Mutating a minibinder against an Ecp2 effector domain

An arginine on a strand of the target, with charged and nonpolar binder side chains gathered around it, is the landmark of this site. The target is an Ecp2 effector protein domain-containing protein from Pleosporaceae, and the binder is a 66-residue miniprotein. All structures and outcomes here come from computed assessments of the interface, not from experiments.

Target sequence: MYMLKHAMILRWALLTLASPLQIPFTAPSKEPLGLSTRANPFACPANKLHNPTVTEWNWALNTYCSHHTPARIASDSPLVFTYQLTAFDKKPIKWVFKVWIDDEMREVRGGVGKPTKYSFELDKELCKRKFMDMVTEGKGGGMPKVVCEVGKEKLFRGGSYRDWVVKERYGEAVWESRQLKGDK

Starting binder sequence: MAKPTIVIIPEDGGEWVVWMEYDNGFRELEDVFLKKKDAIKEAYKLLKENPEIKGYYLAGKYIKVK

Predicted structure:
Amino acid sequence: MYMLKHAMILRWALLTLASPLQIPFTAPSKEPLGLSTRANPFACPANKLHNPTVTEWNWALNTYCSHHTPARIASDSPLVFTYQLTAFDKKPIKWVFKVWIDDEMREVRGGVGKPTKYSFELDKELCKRKFMDMVTEGKGGGMPKVVCEVGKEKLFRGGSYRDWVVKERYGEAVWESRQLKGDK
Amino acid sequence: MAKPTIVIIPEDGGEWVVWMEYDNGFRELEDVFLKKKDAIKEAYKLLKENPEIKGYYLAGKYIKVK
Repeated sequence: MYMLKHAMILRWALLTLASPLQIPFTAPSKEPLGLSTRANPFACPANKLHNPTVTEWNWALNTYCSHHTPARIASDSPLVFTYQLTAFDKKPIKWVFKVWIDDEMREVRGGVGKPTKYSFELDKELCKRKFMDMVTEGKGGGMPKVVCEVGKEKLFRGGSYRDWVVKERYGEAVWESRQLKGDK
Repeated sequence: MAKPTIVIIPEDGGEWVVWMEYDNGFRELEDVFLKKKDAIKEAYKLLKENPEIKGYYLAGKYIKVK
């Protein structure tokens, strides 16, 4: 009500809408007490600190899955969006979420004659579940390869996941999330 | 256990994405480059760091280096 006089703002409001980035900021980790590592095999390489935390990535994932599903994914109709996140090093980073169909799976045909085109319905729950599979401790034990640690934080390094082992309806689906360079 | 493969994929928009791909189909991002030559340099760096990997895929074509 009363607040409206900041309406002038609405013209600026642009900036608000913008941010998916609206936020998700994690506090820096409290790394330091110096001890921690005795050759932690999951430690982030020094050149990978320009990546989002898994927590911030997850907030962006929630936005992606909530805003753009339900959607039909087809060989010629991927679902791609880019977000501006804040990396662990506090600098901005552009980050892609992409669900698409990879139709290069010749071997899986094992002579079974492939349908020429696949499509499937992507809903919010499937979207979140498949992307979260990248950051959940895996079925081989240990930290997923796309995650590394710095102090008590986990950073998401970027990954792509093929779901062809699920076969039938999602055999060629690809769940991809990575840094974008180049565009804007 | 899984033997990784170095894979360079060109993307729309002119990016060259360098992945480390494992035999379960999972890919870990190594880096993204705007120039093909820089992506190839990254592949050579990864080859030095992983003596058991003998080459890389460039846009679907295998290039044996060692």

That arginine is R178. In the starting model it forms a salt bridge with binder E15 and lies against V17 and W19, both on the binder's second strand. The binder's third strand runs alongside the target, with the backbones of R27 and L29 hydrogen-bonded to those of target S160 and G158. Target lysines K48, K145 and K181 offer further contacts. Each mutant is built on the incumbent, the best design so far, and compared with it. Mutations always refer to the binder.

Mutant 1. E15N changes a loop glutamate that pairs with target R178, rests against L180 and hydrogen-bonds to the backbone of K181. The modelled interface deteriorates sharply, and the mutation is discarded. No reliable binding arrangement emerges, so there are no new contacts to inspect. Asparagine can form hydrogen bonds but has no charge, which suggests that the salt bridge is the important loss.

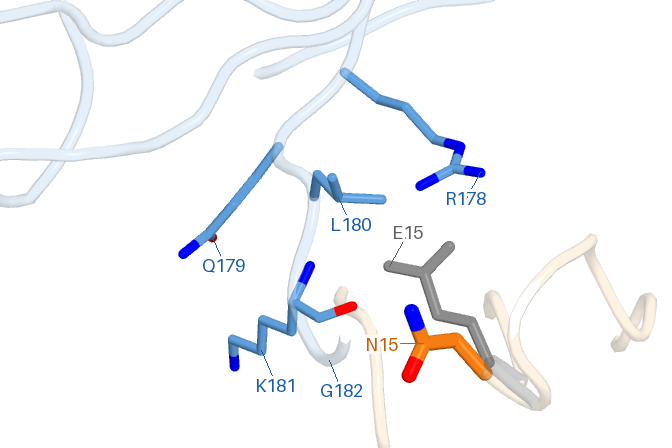
E15N laid onto the earlier pose beside target R178, L180 and K181, with the old side chain in gray, the new one in orange and target residues in blue. Throughout, dashed lines are the polar contacts of just the one model drawn; the discussion ignores those that don't recur across predictions.

Mutant 2. E30W alters a third-strand residue whose backbone hydrogen-bonds to target K48. This is expected to reduce affinity greatly, and the starting design stays. The binder can no longer be placed with confidence. A backbone bond does not call for a particular side chain, so the bulk of the indole ring is a plausible cause.

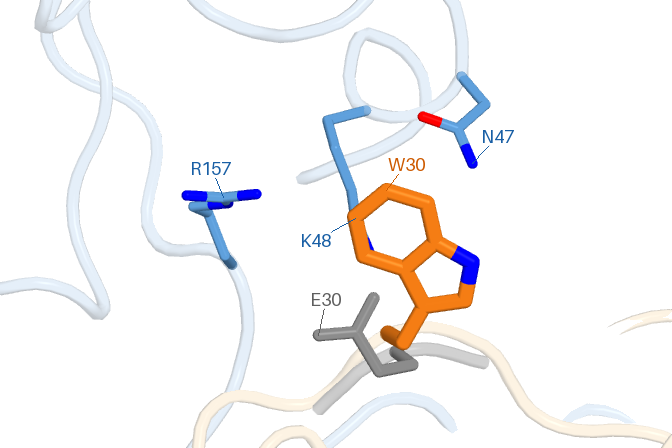
E30W with target N47, K48 and R157.

Mutant 3. E15D shortens the glutamate that contacts target R178, L180 and K181 by one methylene. The modelled interface improves greatly, and this mutant becomes the incumbent. D15 keeps the salt bridge, hydrogen-bonds to the backbones of both K181 and G182, and rests against K181 instead of L180. Binder E11 switches its salt bridge from target K98 to R178, while binder V32 reaches Q179. The shorter acid probably draws the loop into a closer fit, and the contrast with the similarly sized asparagine points to the value of its charge.

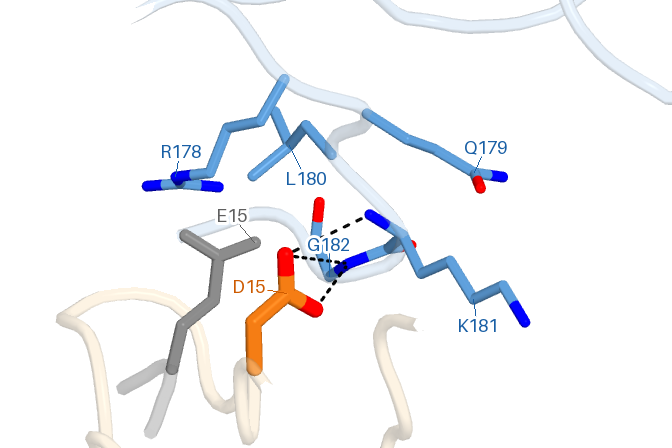
E15D beside the target segment from R178 to G182.

Mutant 4. E21R+E28K reverses two charges. In the incumbent, E21 on the second strand forms a salt bridge with target R162, and E28 on the third lies against K145. The pair is expected to reduce affinity severely and is dropped. The model finds no dependable pose. Both mutations put a positive charge near a positive target residue, so repulsion is likely, although their shares cannot be separated.

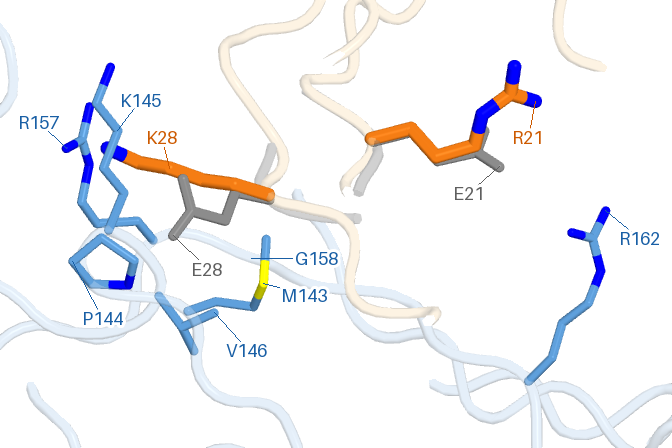
E21R+E28K laid onto the earlier pose, with target K145, R157 and R162.

Mutant 5. E21F replaces only the salt-bridge partner of target R162. A large deterioration of the modelled interface follows, leaving the incumbent in place. Again the binder's placement is uncertain. An aromatic ring can stack against arginine, but here it apparently cannot stand in for a carboxylate. Both substitutions at this position remove the acid, which may be their shared problem.

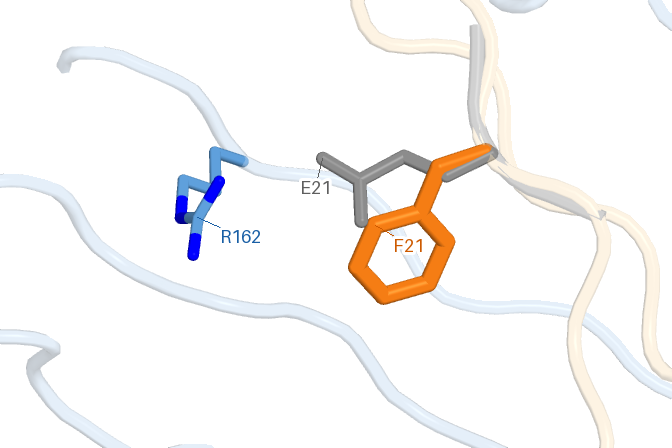
E21F laid onto the earlier pose next to target R162.

Mutant 6. R27I changes a residue that pairs backbones with target S160, leans on that serine and sits near the like charge of R162. The mutation is expected to reduce affinity substantially and is not kept. No convincing complex is obtained. Isoleucine generally suits strands and would remove a possible repulsion, so the contacts do not explain this result.

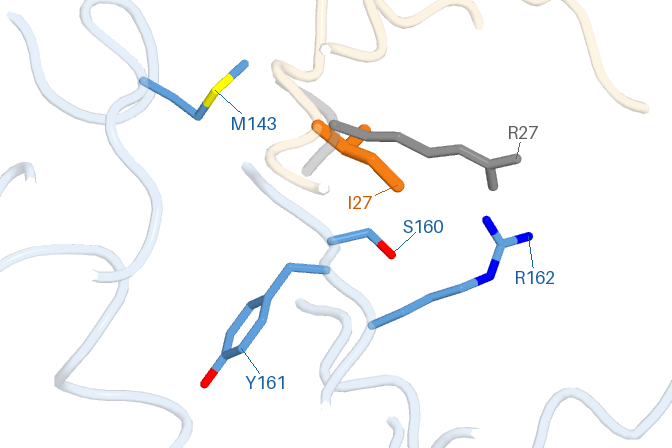
R27I laid onto the earlier pose, with target S160, Y161 and R162.

Mutant 7. L34F enlarges a loop leucine that rests against target K181. The modelled interface deteriorates considerably, so leucine stays. F34 loses that contact and only grazes G182, while binder E11 regains its salt bridge with target K98. The rigid ring probably fits less well than leucine against the lysine's hydrocarbon stem.

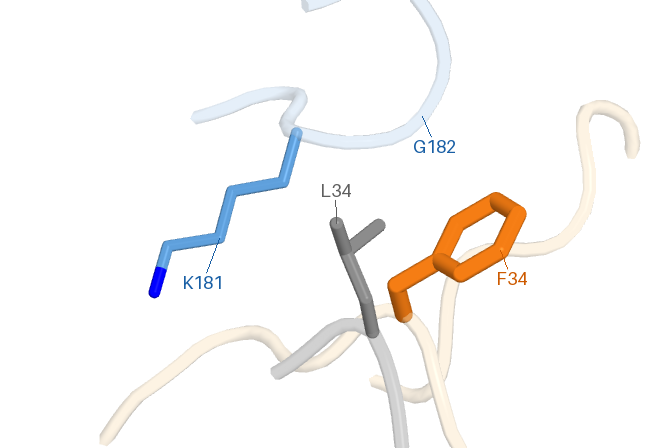
L34F with target K181 and G182.

Mutant 8. E28M replaces the third-strand glutamate that lies against target K145. It is expected to enhance affinity and is carried forward alongside E15D. The binder shifts its pose, and M28 contacts V146 and R157 as well as K145. Although the neighbourhood is positively charged, valine and the stems of lysine and arginine offer a nonpolar surface, which flexible methionine seems to cover better than glutamate does.

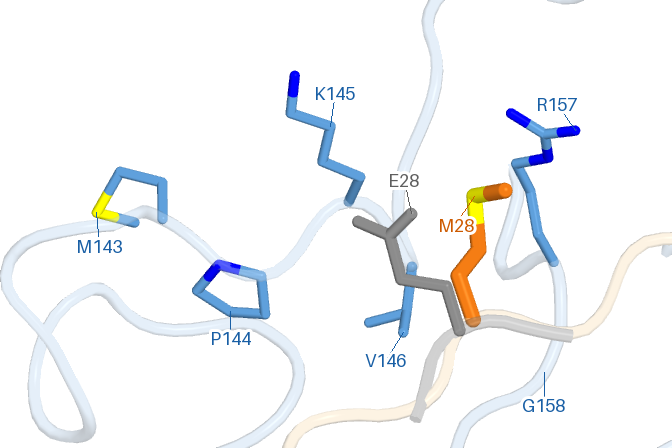
E28M among target K145, V146 and R157.

Mutant 9. E11K+V17P changes two neighbours of target R178. Loop residue E11 touches it and forms a salt bridge with it, while also sitting near the like-charged target E176; V17 lies against the arginine. The modelled interface improves, and both mutations join the incumbent. In the shifted pose, K11 has no lasting target contact and P17 still touches R178. Binder D12 takes over the salt bridge, along with the proximity to E176. D15 now rests against target G182, and binder G13 loses a backbone hydrogen bond to D183. The loop may be better arranged around the arginine, but neither mutation can be credited alone.

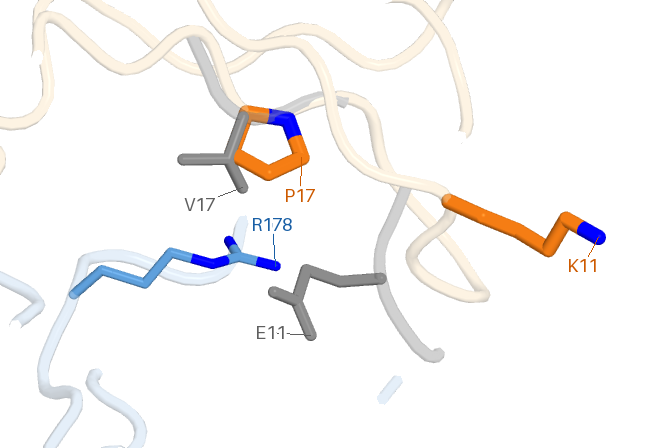
E11K+V17P beside target R178, with the old binder laid onto the new pose.

Mutant 10. D15L+R27W replaces the aspartate that engages target R178, K181 and G182, and the arginine paired with target S160. Expected to reduce affinity drastically, the combination is set aside. It yields no trustworthy pose. Losing the charge at position 15 could be enough, as E15N suggests, but R27I also fared poorly alone, so either mutation may be responsible.

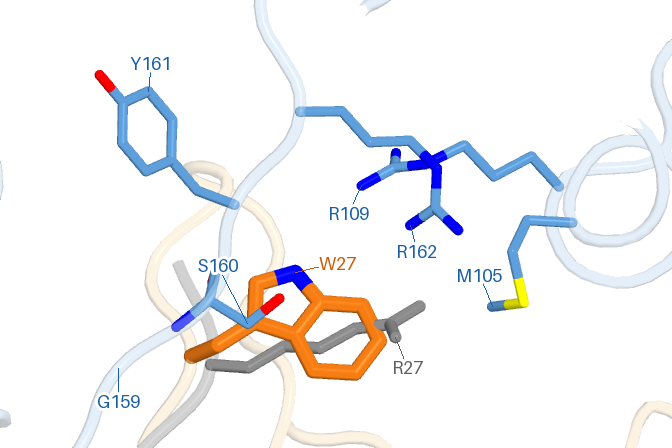
R27W laid onto the earlier pose, with target R109, S160, Y161 and R162.

Mutant 11. F26D puts an acid in place of a third-strand ring that contacts target D133 and M134, both helical, and Y161. The modelled interface becomes much poorer, and phenylalanine is retained. D26 touches only G140, and the contacts of binder D15 against target G182 and binder V32 against Q179 loosen too. A small charged group presumably cannot cover the methionine and tyrosine, and it may be repelled by D133.

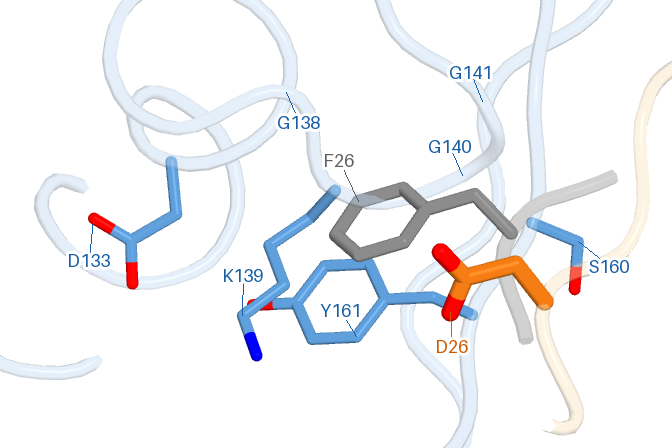
F26D with target D133, G140 and Y161.

Mutant 12. Y22H+E30K changes a second-strand tyrosine lying against target K145 and the glutamate whose backbone bonds to K48. The modelled interface deteriorates, and neither mutation is adopted. H22 contacts P144 instead of K145, K30 preserves the backbone bond, and binder D31 gains a salt bridge with target K181. The lost tyrosine contact or the added positive charge in a basic region could account for the decline.

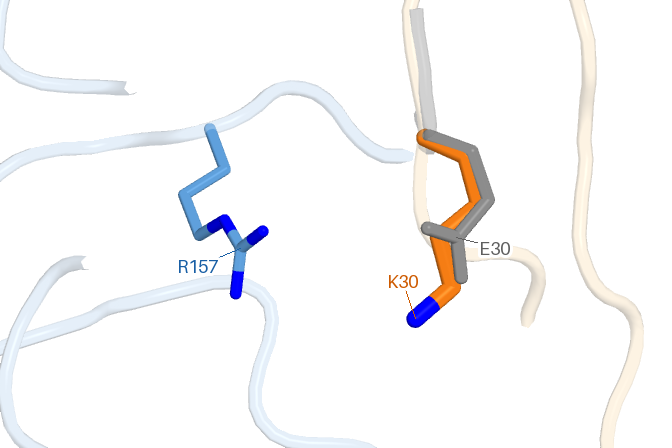
E30K near target R157.

Mutant 13. P17I+L29I introduces two isoleucines. P17 touches target R178, as does L29, which also lies against G158 and pairs with its backbone. A steep reduction in affinity is expected, so the incumbent stands. The model cannot settle on a binding mode. Branching close to the backbone might crowd the arginine or disturb the strand pairing, though position 17 accommodated the similarly branched valine earlier and neither mutation is tested alone.

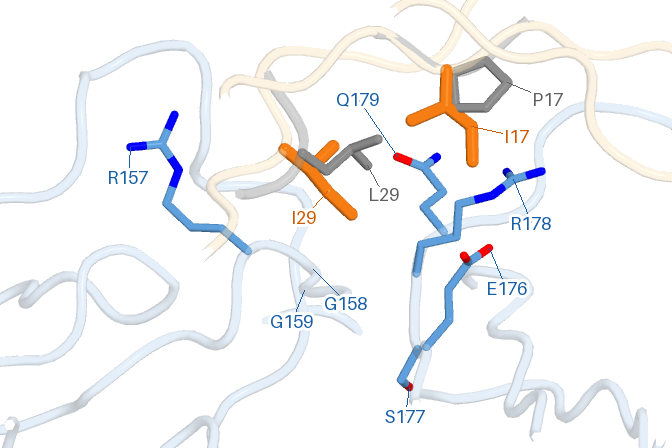
P17I+L29I laid onto the earlier pose, with target G158, G159 and R178.

Mutant 14. M28P replaces the methionine that spans target K145, V146 and R157. The modelled interface deteriorates heavily, and methionine remains. No credible pose is found. Proline lacks both methionine's reach and a backbone NH, and it probably distorts the strand between R27 and L29, the residues that pair with the target.

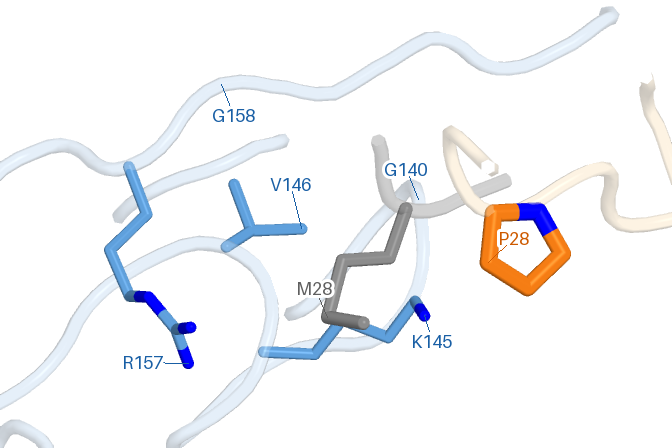
M28P with target K145, V146, R157 and G158.

Mutant 15. E30A trims the residue whose backbone hydrogen-bonds to target K48. Predicted affinity is essentially unchanged, and the incumbent keeps its glutamate. A30 makes the same backbone bond, so the acidic side chain appears to add little. This supports the idea that E30W suffered from added bulk rather than lost charge.

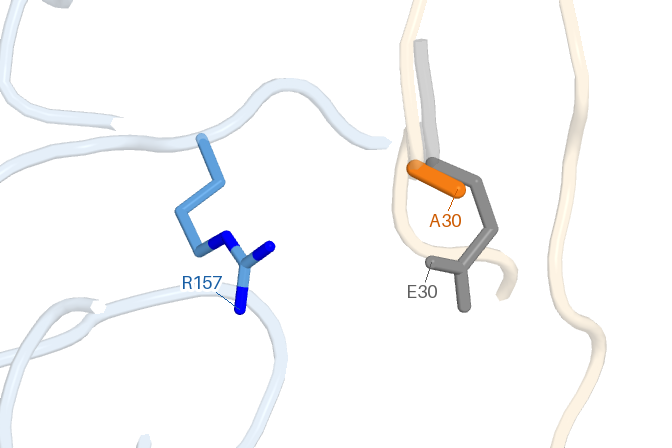
E30A near target R157.

Mutant 16. G25V adds a side chain to a third-strand glycine that just brushes target S160 and Y161. It is expected to reduce affinity by a wide margin and goes no further. The binder's position becomes uncertain. Such light contacts explain little; glycine may permit a backbone shape or a close approach that valine cannot.

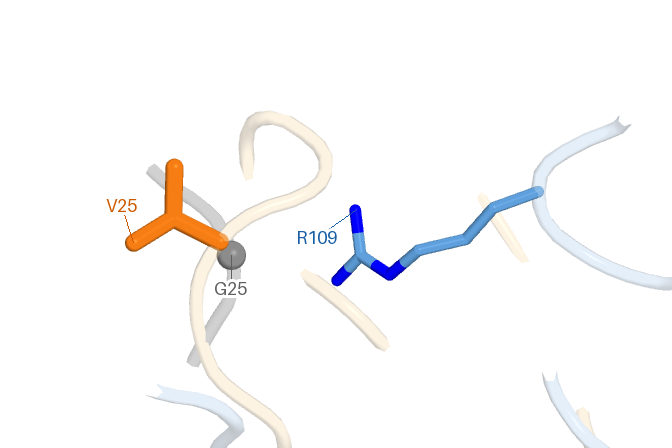
G25V laid onto the earlier pose, with target R109.

Mutant 17. A2E changes a loop alanine near the binder's N-terminus that makes only glancing contact with target K145. The modelled interface holds about level, and the mutation is not carried forward. E2 lies against K145 without forming a salt bridge. An extra contact at this probably exposed edge seems to be worth little.

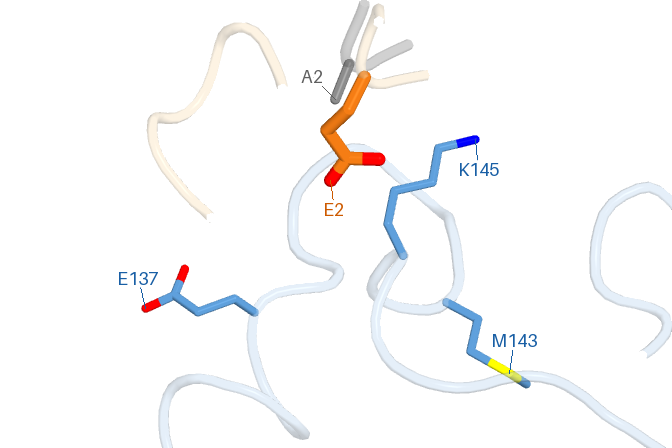
A2E with target E137, M143 and K145.

The best design overall is mutant 9, which carries E11K+E15D+V17P+E28M. Its interface is predicted with confidence and is expected to enhance affinity greatly over the start.

Final binder sequence: MAKPTIVIIPKDGGDWPVWMEYDNGFRMLEDVFLKKKDAIKEAYKLLKENPEIKGYYLAGKYIKVK

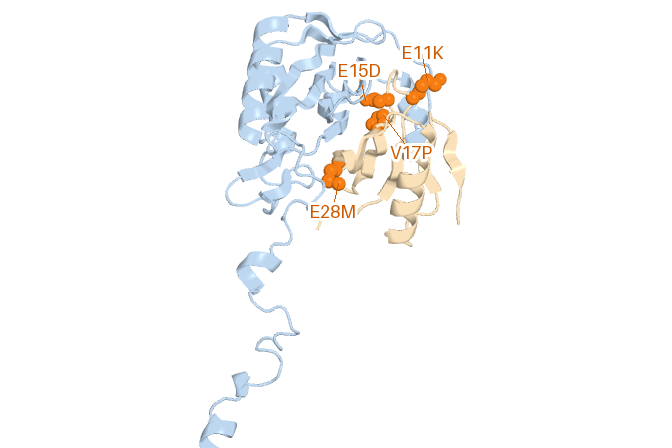
The final complex, with the target in pale blue, the binder in pale orange and the side chains that differ from the start as orange spheres.

The predictions favor a binder that pairs a strand with target G158 and S160 and surrounds R178 with acidic and nonpolar groups. Position 15 does best with aspartate, which reaches both the arginine and the backbone of K181 and G182. D12 adds another salt bridge, while P17, W19 and L29 lie against the arginine; K11 and P17 are supported only as a pair. Position 21 favors an acid facing target R162.

Elsewhere the models prefer well-fitted nonpolar side chains: phenylalanine at 26 against target M134 and Y161, methionine at 28 across K145, V146 and R157, and leucine at 34 against K181. G25 and R27 are best left alone, for less clear reasons, and Y22 is worth keeping on weaker evidence. Position 30 tolerates alanine, and position 2 glutamate, without predicted gain. The changes to avoid are removing the acids at 15 or 21, placing a charge at 26 or proline at 28, introducing large rings at 30 or 34 and, more tentatively, pointing new positive charges at the target's lysines and arginines.